Tuning a minibinder against an HxlR-type helix-turn-helix protein

The surface this binder covers is mostly helical, with an exposed tryptophan beside a valine and a threonine, a glycine-leucine-proline stretch running into a loop, and several acidic side chains and histidines. It belongs to an HTH hxlR-type domain-containing protein from Acrocarpospora phusangensis.

Target sequence: MGMKMTRSRAQDPNVCGVTAAIAVIDGKWKTVLLWTLESGPHRPGELRRGLPGLTEKVLTQTLREMEADGLVHREVHDVRPLKTVYSLTSFGRELADALEPLSDWGHRRLEKLTEAQPVS

Starting binder, 94 residues: SEEHREFLLELLKRVKDEEARREVEEIIKGGTEEEVKEGYKVLAKYLLRVLRALGVGHPGVPNPYAAVEEYSLDDLEGFTNILLPKVEYRIAKQ

Modelled complex:
Amino acid sequence: MGMKMTRSRAQDPNVCGVTAAIAVIDGKWKTVLLWTLESGPHRPGELRRGLPGLTEKVLTQTLREMEADGLVHREVHDVRPLKTVYSLTSFGRELADALEPLSDWGHRRLEKLTEAQPVS
Amino acid sequence: SEEHREFLLELLKRVKDEEARREVEEIIKGGTEEEVKEGYKVLAKYLLRVLRALGVGHPGVPNPYAAVEEYSLDDLEGFTNILLPKVEYRIAKQ
């Protein structure tokens, strides 16, 4: 029996909170965008240019998913050229903060793997 | 280009470490594209060192120091423009 985290599983109230959180950040760019937006609002062009390897298509889809999950807020300013800006919601900021100790643990694990691989 | 150099000089006004700022300014003094590109690499590596000292990794790039050596001037400008506000945020969060 294989278990796969999907968005439908993340919406099940009987699922573990860790399982639900992992489903929300599944994918390459969601944690990166949380990390980037933590410092303040950004325009899509800034995000694309600041994250080499991120295409406009992937960025657009990723932001759409994050908005649907309540992590980011899209604001459109009615100025001469329309200006779209993304920022974290308070809920998205809570998730970004929760990832910091997880990142710390991950870095410590990487140090352990380096120590455990002796030079032959 | 002169536009990349001017943008880098504006970013440097936000760098509080005078030694790091002067190092980059000296590198880009001549204004060539190669010099400006090297200045961005030095600044990006400095900012990555500051983030690492604050316990912050870059989640999207496994080895950002190596990646920076391969980036185009435009990518370096964009990358550095994301790093600086992150450093500022994390220092203020301390």

All structures and binding effects here are model predictions, so experiments might show something different.

At the start, binder Leu51 and the loop from Val56 to Pro59 gather around target Trp35. The binder's fifth helix lays Ile82 against target Thr36 and Gly50, while its Lys86, Arg90 and Lys93 form salt bridges with the acidic residues. Each mutant is made from the working design, meaning the best one so far, and compared with it. Mutations are always in the binder.

1. Ile82→Met changes the fifth-helix residue that rests on target Thr36 and Gly50. The mutation is predicted to destabilize the complex and is dropped. Methionine keeps both contacts and also reaches target Leu51, so the extra reach probably does not make up for exchanging a compact, branched side chain for a flexible one.

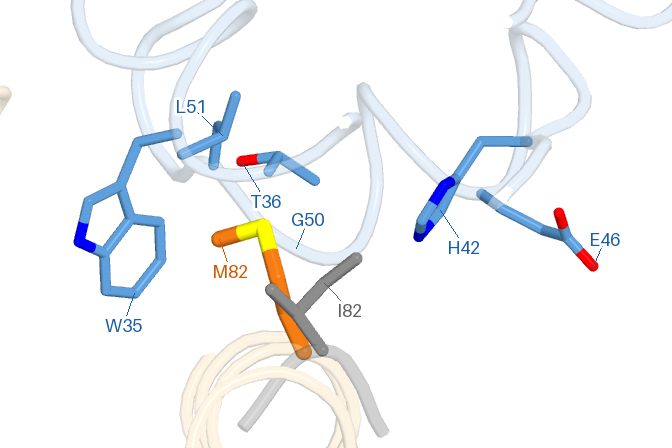
Ile82→Met near target Thr36, Gly50 and Leu51, with the old side chain gray, the new one orange and target residues blue. Only one of the repeated predictions is pictured each time, with dashes for its possible hydrogen bonds; the text goes by what most predictions agree on, which may be fewer bonds.

2. Gly57→Ser comes with Asp75→Ser. The loop glycine makes a backbone hydrogen bond to target Trp35, and the aspartate, in the fifth helix, lies against target Pro52. The pair is predicted to destabilize the complex greatly, and neither is kept. No reliable binding geometry emerges, and this mutant alone cannot show which mutation is responsible.

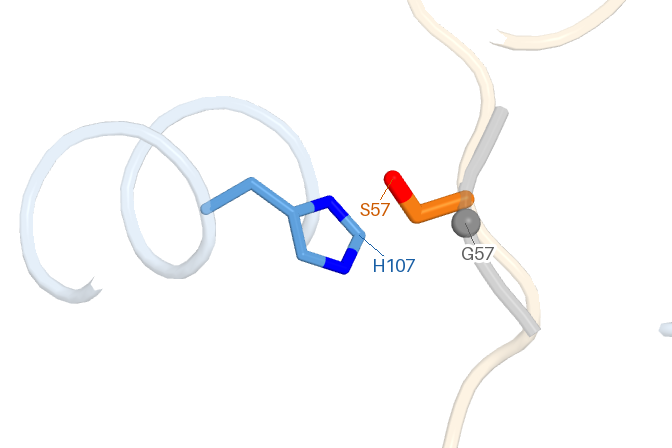
Gly57→Ser, shown with target His107.

3. Val56→Leu and Leu83→Trp enlarge two residues near target Trp35, which the loop valine presses against and the helical leucine only grazes. Strong destabilization is predicted, so the starting design stays. The binder cannot be placed with confidence. Crowding around the target tryptophan is plausible, though either mutation could cause it.

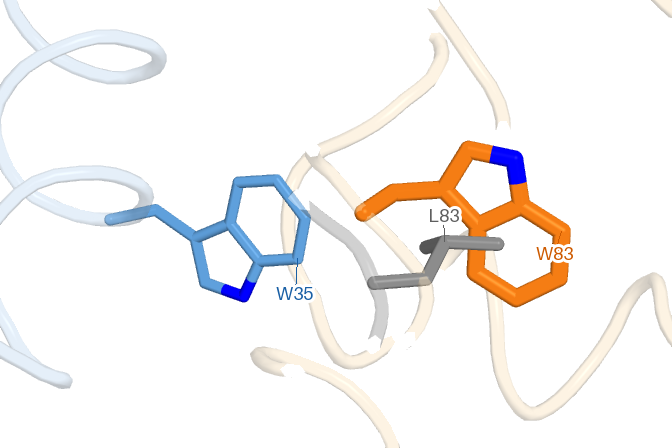
Leu83→Trp beside target Trp35.

4. Gly60→Gln, in the loop, and Leu83→Ile replace residues that just brush target Val32 and Trp35, respectively. Predicted stability is essentially unchanged, and the pair is not adopted. Gln60 lies against target Trp29 and hydrogen bonds to the backbone of target Pro52, while Ile83 meets target Trp35. The contacts do not explain why these additions bring no net gain.

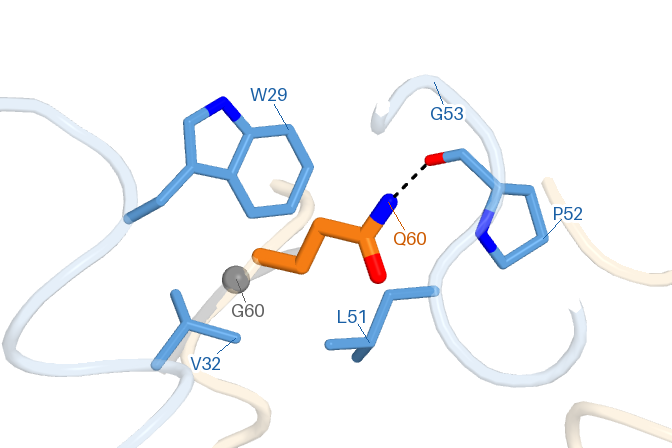
Gly60→Gln with target Trp29, Val32 and Pro52.

5. Asp75→Ser, now alone, shortens the side chain that sits on target Pro52 and removes its charge. It is predicted to destabilize the complex severely and is set aside. The model finds no dependable pose, leaving the cause unclear, but this mutation would be enough to account for the result of mutant 2.

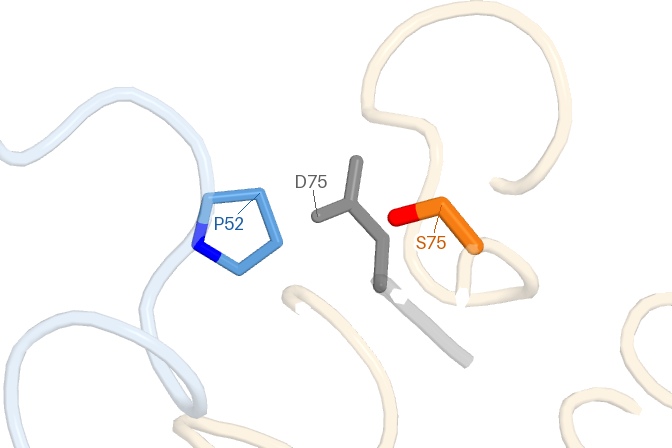
Asp75→Ser near target Pro52, with the mutant laid onto the earlier design's pose.

6. Gly57→Ser is paired with Pro85→Asn. The glycine bonds through its backbone to target Trp35, and the fifth-helix proline hardly reaches target Ser39. Together they are predicted to stabilize the complex, and this becomes the working design. Ser57 keeps the backbone bond and adds a hydrogen bond and packing with target His107, while Asn85 hydrogen bonds to target His42. Binder Leu51 loses its contact with target Trp35. Either histidine contact may help, as may removing a proline from a helix, but the credit cannot be divided here.

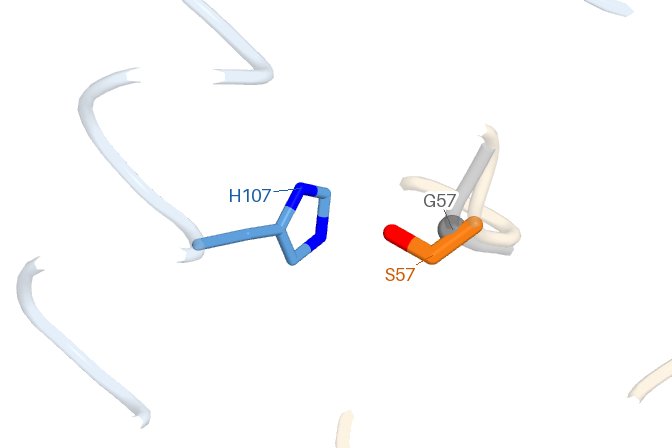
Gly57→Ser next to target His107.

7. Asp75→Ser is made in this new background, again replacing the aspartate that started out against target Pro52. This time the prediction is a more stable complex, and the mutation is carried forward. Ser75 only skims target Arg49 and Pro52, so its contacts do not explain the reversal. Perhaps Ser57 and Asn85 secure the binder well enough that the aspartate is no longer needed.

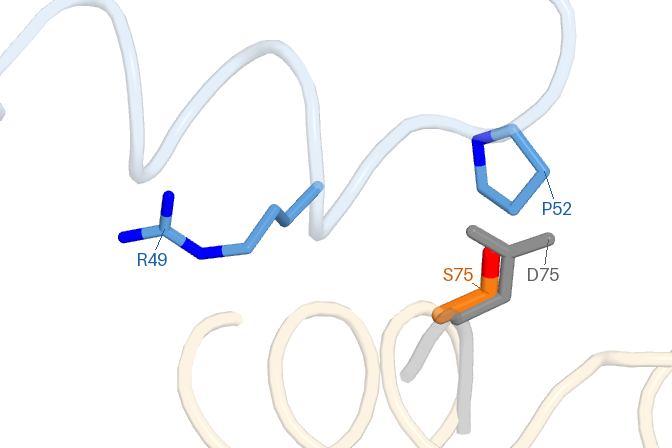
Asp75→Ser with target Arg49 and Pro52.

8. His58→Phe alters a loop residue that leans on target Trp35. The swap is predicted to stabilize the complex and joins the working design. Phe58 still contacts the tryptophan and adds target Val32 and Leu51. All three are hydrophobic, so a nonpolar ring probably suits this patch better than an imidazole, whose nitrogens need water or hydrogen-bonding partners.

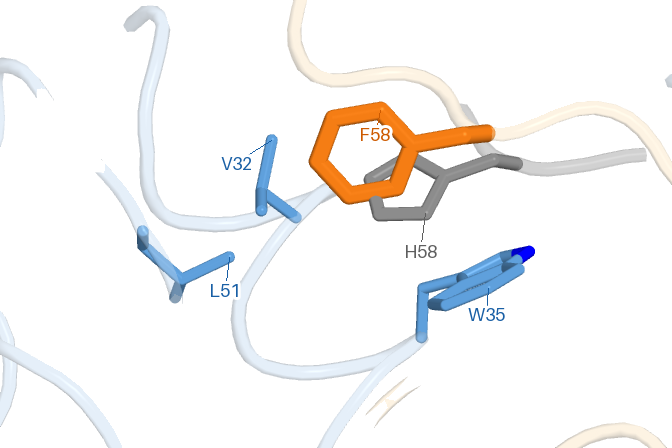
His58→Phe among target Val32, Trp35 and Leu51.

9. Ile82→Tyr puts an aromatic ring where isoleucine now touches target Thr36, Gly50 and Leu51. The complex is predicted to be much less stable, and isoleucine stays. There is no trustworthy pose to inspect, but tyrosine is probably too large for a spot where the binder helix runs close to the target.

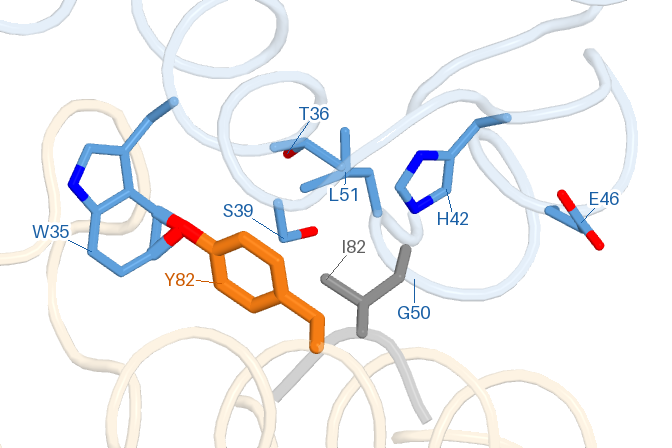
Ile82→Tyr with target Trp35, Thr36, Gly50 and Leu51.

10. Asn85→Ile replaces the hydrogen-bonding partner of target His42 with a branched hydrocarbon. This is predicted to destabilize the complex and is not kept. Ile85 settles against target Ser39 and no longer engages the histidine, which suggests that the lost contact is useful.

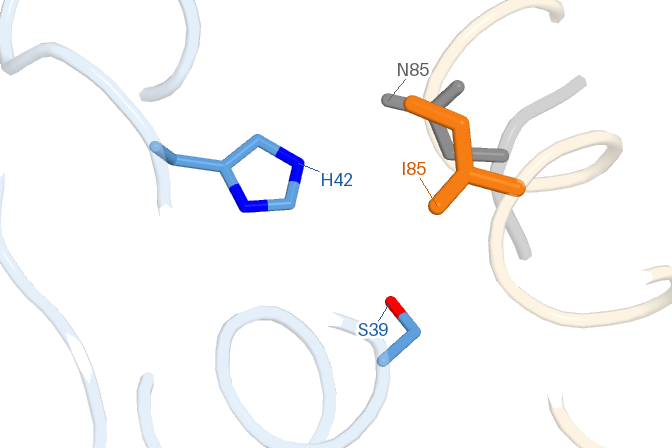
Asn85→Ile near target Ser39 and His42.

11. Asn85→Met exchanges the same partner of target His42 for a longer, unbranched side chain. The predicted effect on stability is neutral, so asparagine remains. Met85 packs against both target Ser39 and His42, and binder Ser75 gains a hydrogen bond to the backbone of target Arg49. Taken with mutant 10, this suggests that reaching the histidine matters, whether by packing or by hydrogen bonding.

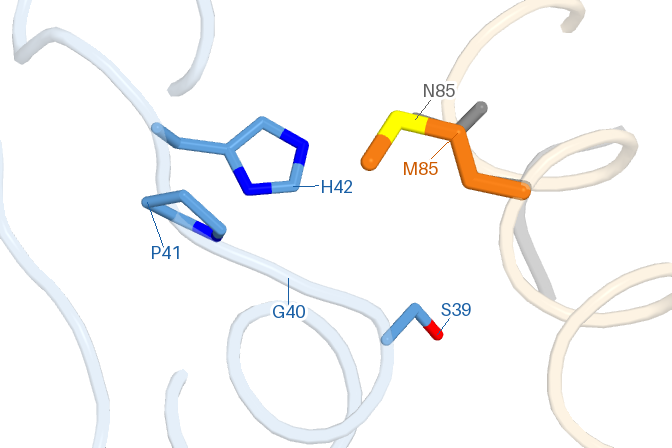
Asn85→Met alongside target Ser39, Gly40, Pro41 and His42.

12. Pro59→Ser and Phe79→Ser remove a loop proline lying on target Val32 and Trp35 and a fifth-helix ring that grazes target Gly50. Destabilization is predicted, and both are discarded. Ser79 hydrogen bonds to the backbone of target Gly50, but Ser59 makes only glancing contacts. Binder Phe58 loses target Val32 and Leu51, Ser57 switches its hydrogen bond from target His107 to Asp104, and Ser75 picks up target Pro52. The proline may hold the loop in shape, though its effect is not isolated.

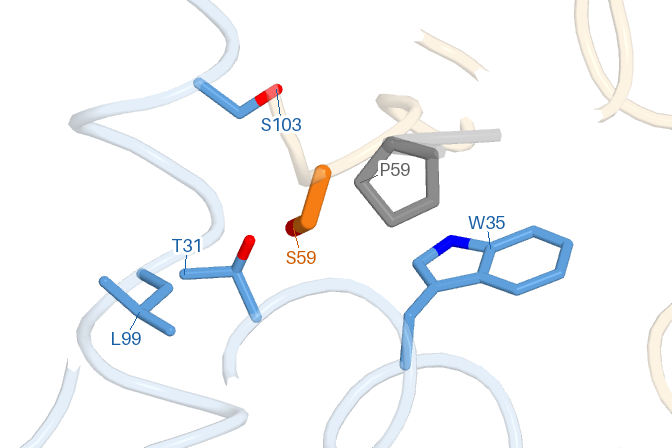
Pro59→Ser near target Thr31, Trp35 and Ser103, with the old binder laid onto the new pose.

13. Ser75→Tyr enlarges a residue in faint contact with target Arg49, Gly50 and Pro52. The mutation is predicted to destabilize the complex, so serine is retained. Tyr75 does pack against target Arg49 and Pro52, and the contacts alone do not account for the loss. Confining a bulky ring here may cost more than it returns.

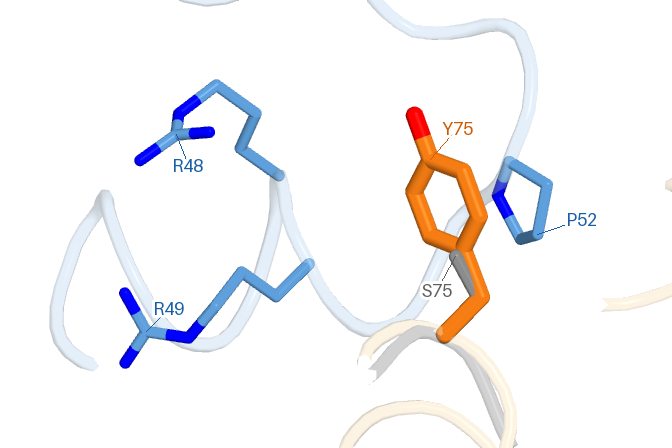
Ser75→Tyr with target Arg48, Arg49 and Pro52.

14. Pro59→Gln and Phe79→Leu change the proline on target Val32 and Trp35 and the phenylalanine just within reach of target Gly50. The result is a predicted loss of stability, and the working design stands. Gln59 holds only the tryptophan, and Leu79 remains marginal. Binder Ser57 gains packing with target His107, but Phe58 loses target Val32, and both Phe58 and Ile82 lose target Leu51. As in mutant 12, a less well organized loop is a likely contributor.

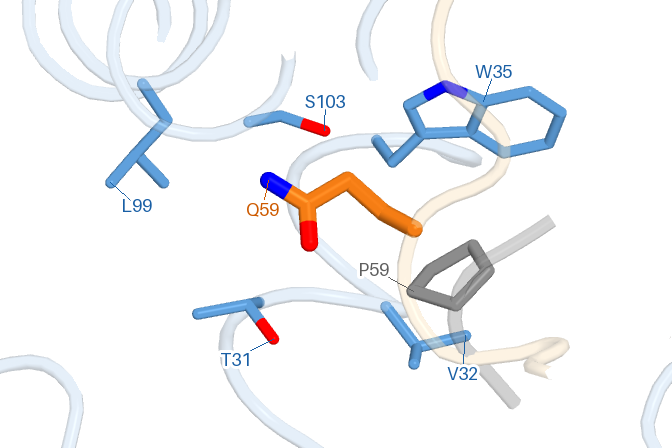
Pro59→Gln near target Thr31, Val32 and Trp35.

15. Leu9→Lys adds a charge in the first helix, at a position with no lasting target contact. It is predicted neither to stabilize nor to destabilize the complex appreciably and is not taken up. The lysine also makes no steady contact, as expected for a site outside the interface.

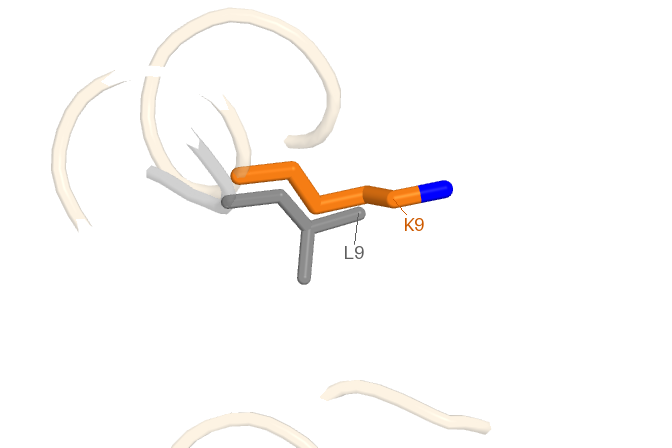
Leu9→Lys, with no target residue close enough to be drawn.

16. Tyr71→Asn and Ile82→His put polar side chains in place of a loop tyrosine on target Pro52 and the isoleucine on target Thr36, Gly50 and Leu51. A large destabilization is predicted, and neither is carried forward. Asn71 has no steady contact. His82 keeps target Thr36 and Gly50 and bonds to the backbone of target Glu46, but gives up the leucine. Binder Phe58, Asn85 and Lys93 also lose target Val32, His42 and Glu38, respectively. Such scattered losses suggest a shifted interface, to which either mutation could contribute.

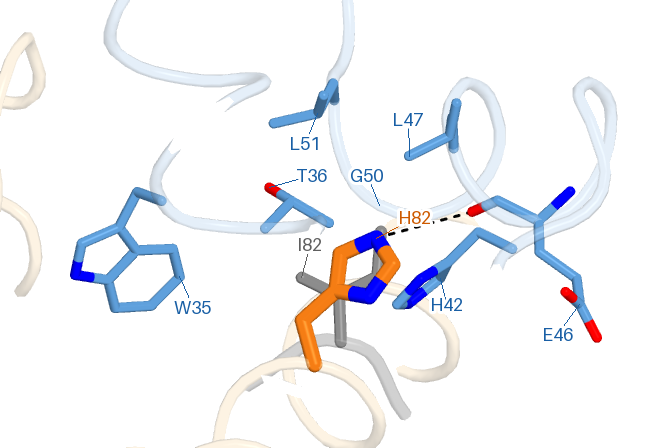
Ile82→His with target Thr36, Glu46, Gly50 and Leu51.

17. Pro59→Met and Ile82→Leu keep both sites nonpolar, replacing the proline on target Val32 and Trp35 and the isoleucine on target Thr36, Gly50 and Leu51. The combination is predicted to destabilize the complex and is dropped. Leu82 preserves the isoleucine's contacts, whereas Met59 scarcely meets the tryptophan. Binder Ser57 trades its bonds to target Trp35 and His107 for target Ser103 and Asp104, and Phe58 moves from target Val32 to Thr31. This rearrangement points to the lost proline, although the leucine may share the cost.

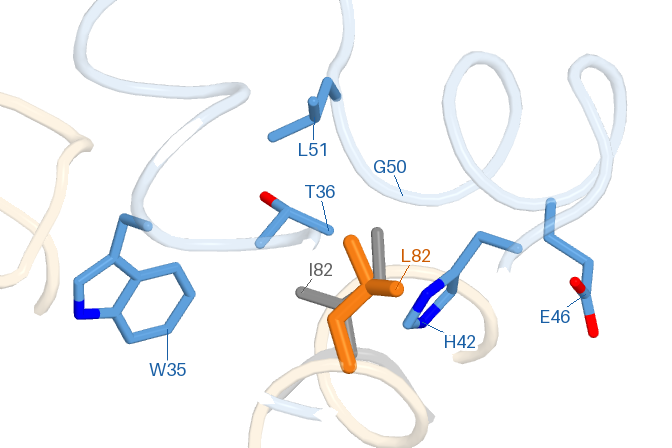
Ile82→Leu beside target Thr36, Gly50 and Leu51.

18. Ile82→Pro again changes the helical residue covering target Thr36, Gly50 and Leu51. Predicted stability falls sharply, and the mutant is rejected. No convincing bound arrangement is found. Proline cannot donate a backbone hydrogen bond, so it probably distorts the helix while also removing the isoleucine's packing.

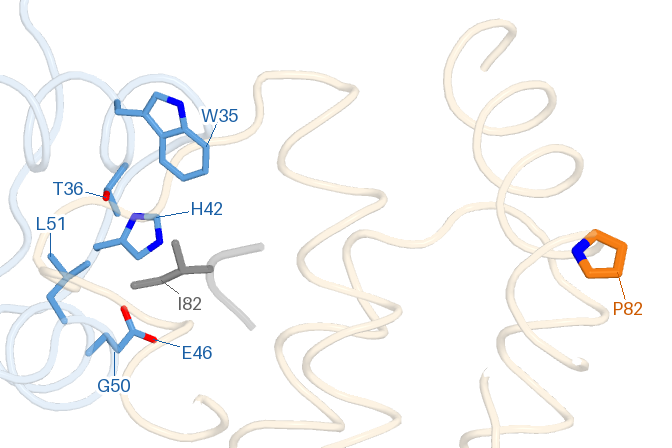
Ile82→Pro near target Thr36, Gly50 and Leu51, with the mutant laid onto the earlier design's pose.

19. Tyr71→Met and Tyr89→Lys replace one tyrosine on target Pro52 and another, in the fifth helix, on target Glu38 and Ser39. The pair is predicted to destabilize the complex and is not kept. Both new side chains retain those contacts, but Lys89 sits near the like charge of target Arg93. Binder Ser57 loses its bond to target His107, and binder Lys93 its salt bridge to target Glu100. Repulsion is a reasonable explanation, though Met71 may contribute.

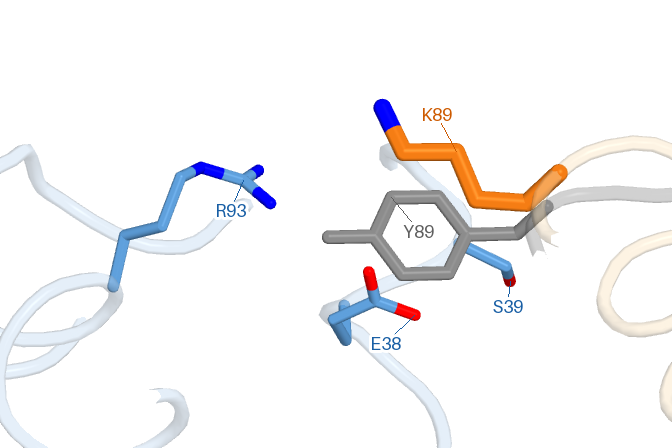
Tyr89→Lys with target Glu38, Ser39 and Arg93.

The best design overall is mutant 8, which carries Gly57→Ser, His58→Phe, Asp75→Ser and Pro85→Asn. Its modelled interface is confident, and its complex is predicted to be far more stable than the starting one.

Final sequence: SEEHREFLLELLKRVKDEEARREVEEIIKGGTEEEVKEGYKVLAKYLLRVLRALGVSFPGVPNPYAAVEEYSLDSLEGFTNILLNKVEYRIAKQ

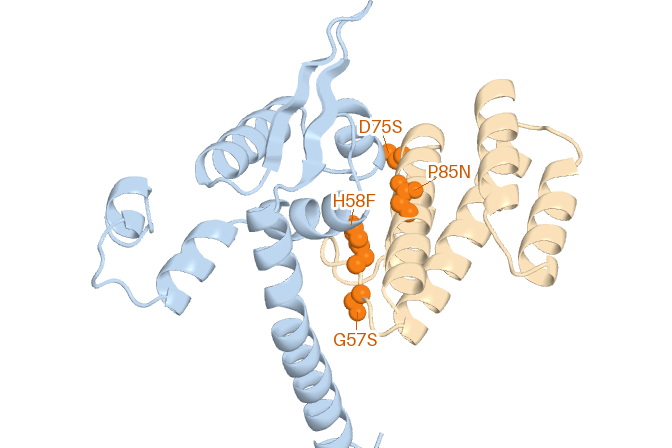
The whole final complex, with the target pale blue, the binder pale orange and the side chains that differ from the start as orange spheres.

For this target, the predictions favor a binder that surrounds target Trp35, here with binder Leu51, Val56, Phe58, Pro59 and Lys86. Position 58 does better with a nonpolar ring that also reaches target Val32 and Leu51. Proline looks preferable at 59, although it is only ever replaced alongside another mutation. At 82, compact, branched isoleucine is favored against target Thr36, Gly50 and Leu51.

Around that core, the predictions favor contact with both target histidines: serine at 57 for His107, and asparagine or methionine at 85 for His42. A small serine at 75 is favored only once Ser57 and Asn85 are present. Binder Tyr71 covers target Pro52, Tyr89 covers target Glu38 and Ser39, and the lysines at 86 and 93 complement the acidic patch of target Glu38, Asp97 and Glu100.

The predictions argue against flexible, aromatic or helix-breaking residues at 82, tyrosine at 75 and isoleucine at 85. On the weaker evidence of paired mutations, they also argue against enlarging 56 and 83 together and against placing a positive charge near target Arg93.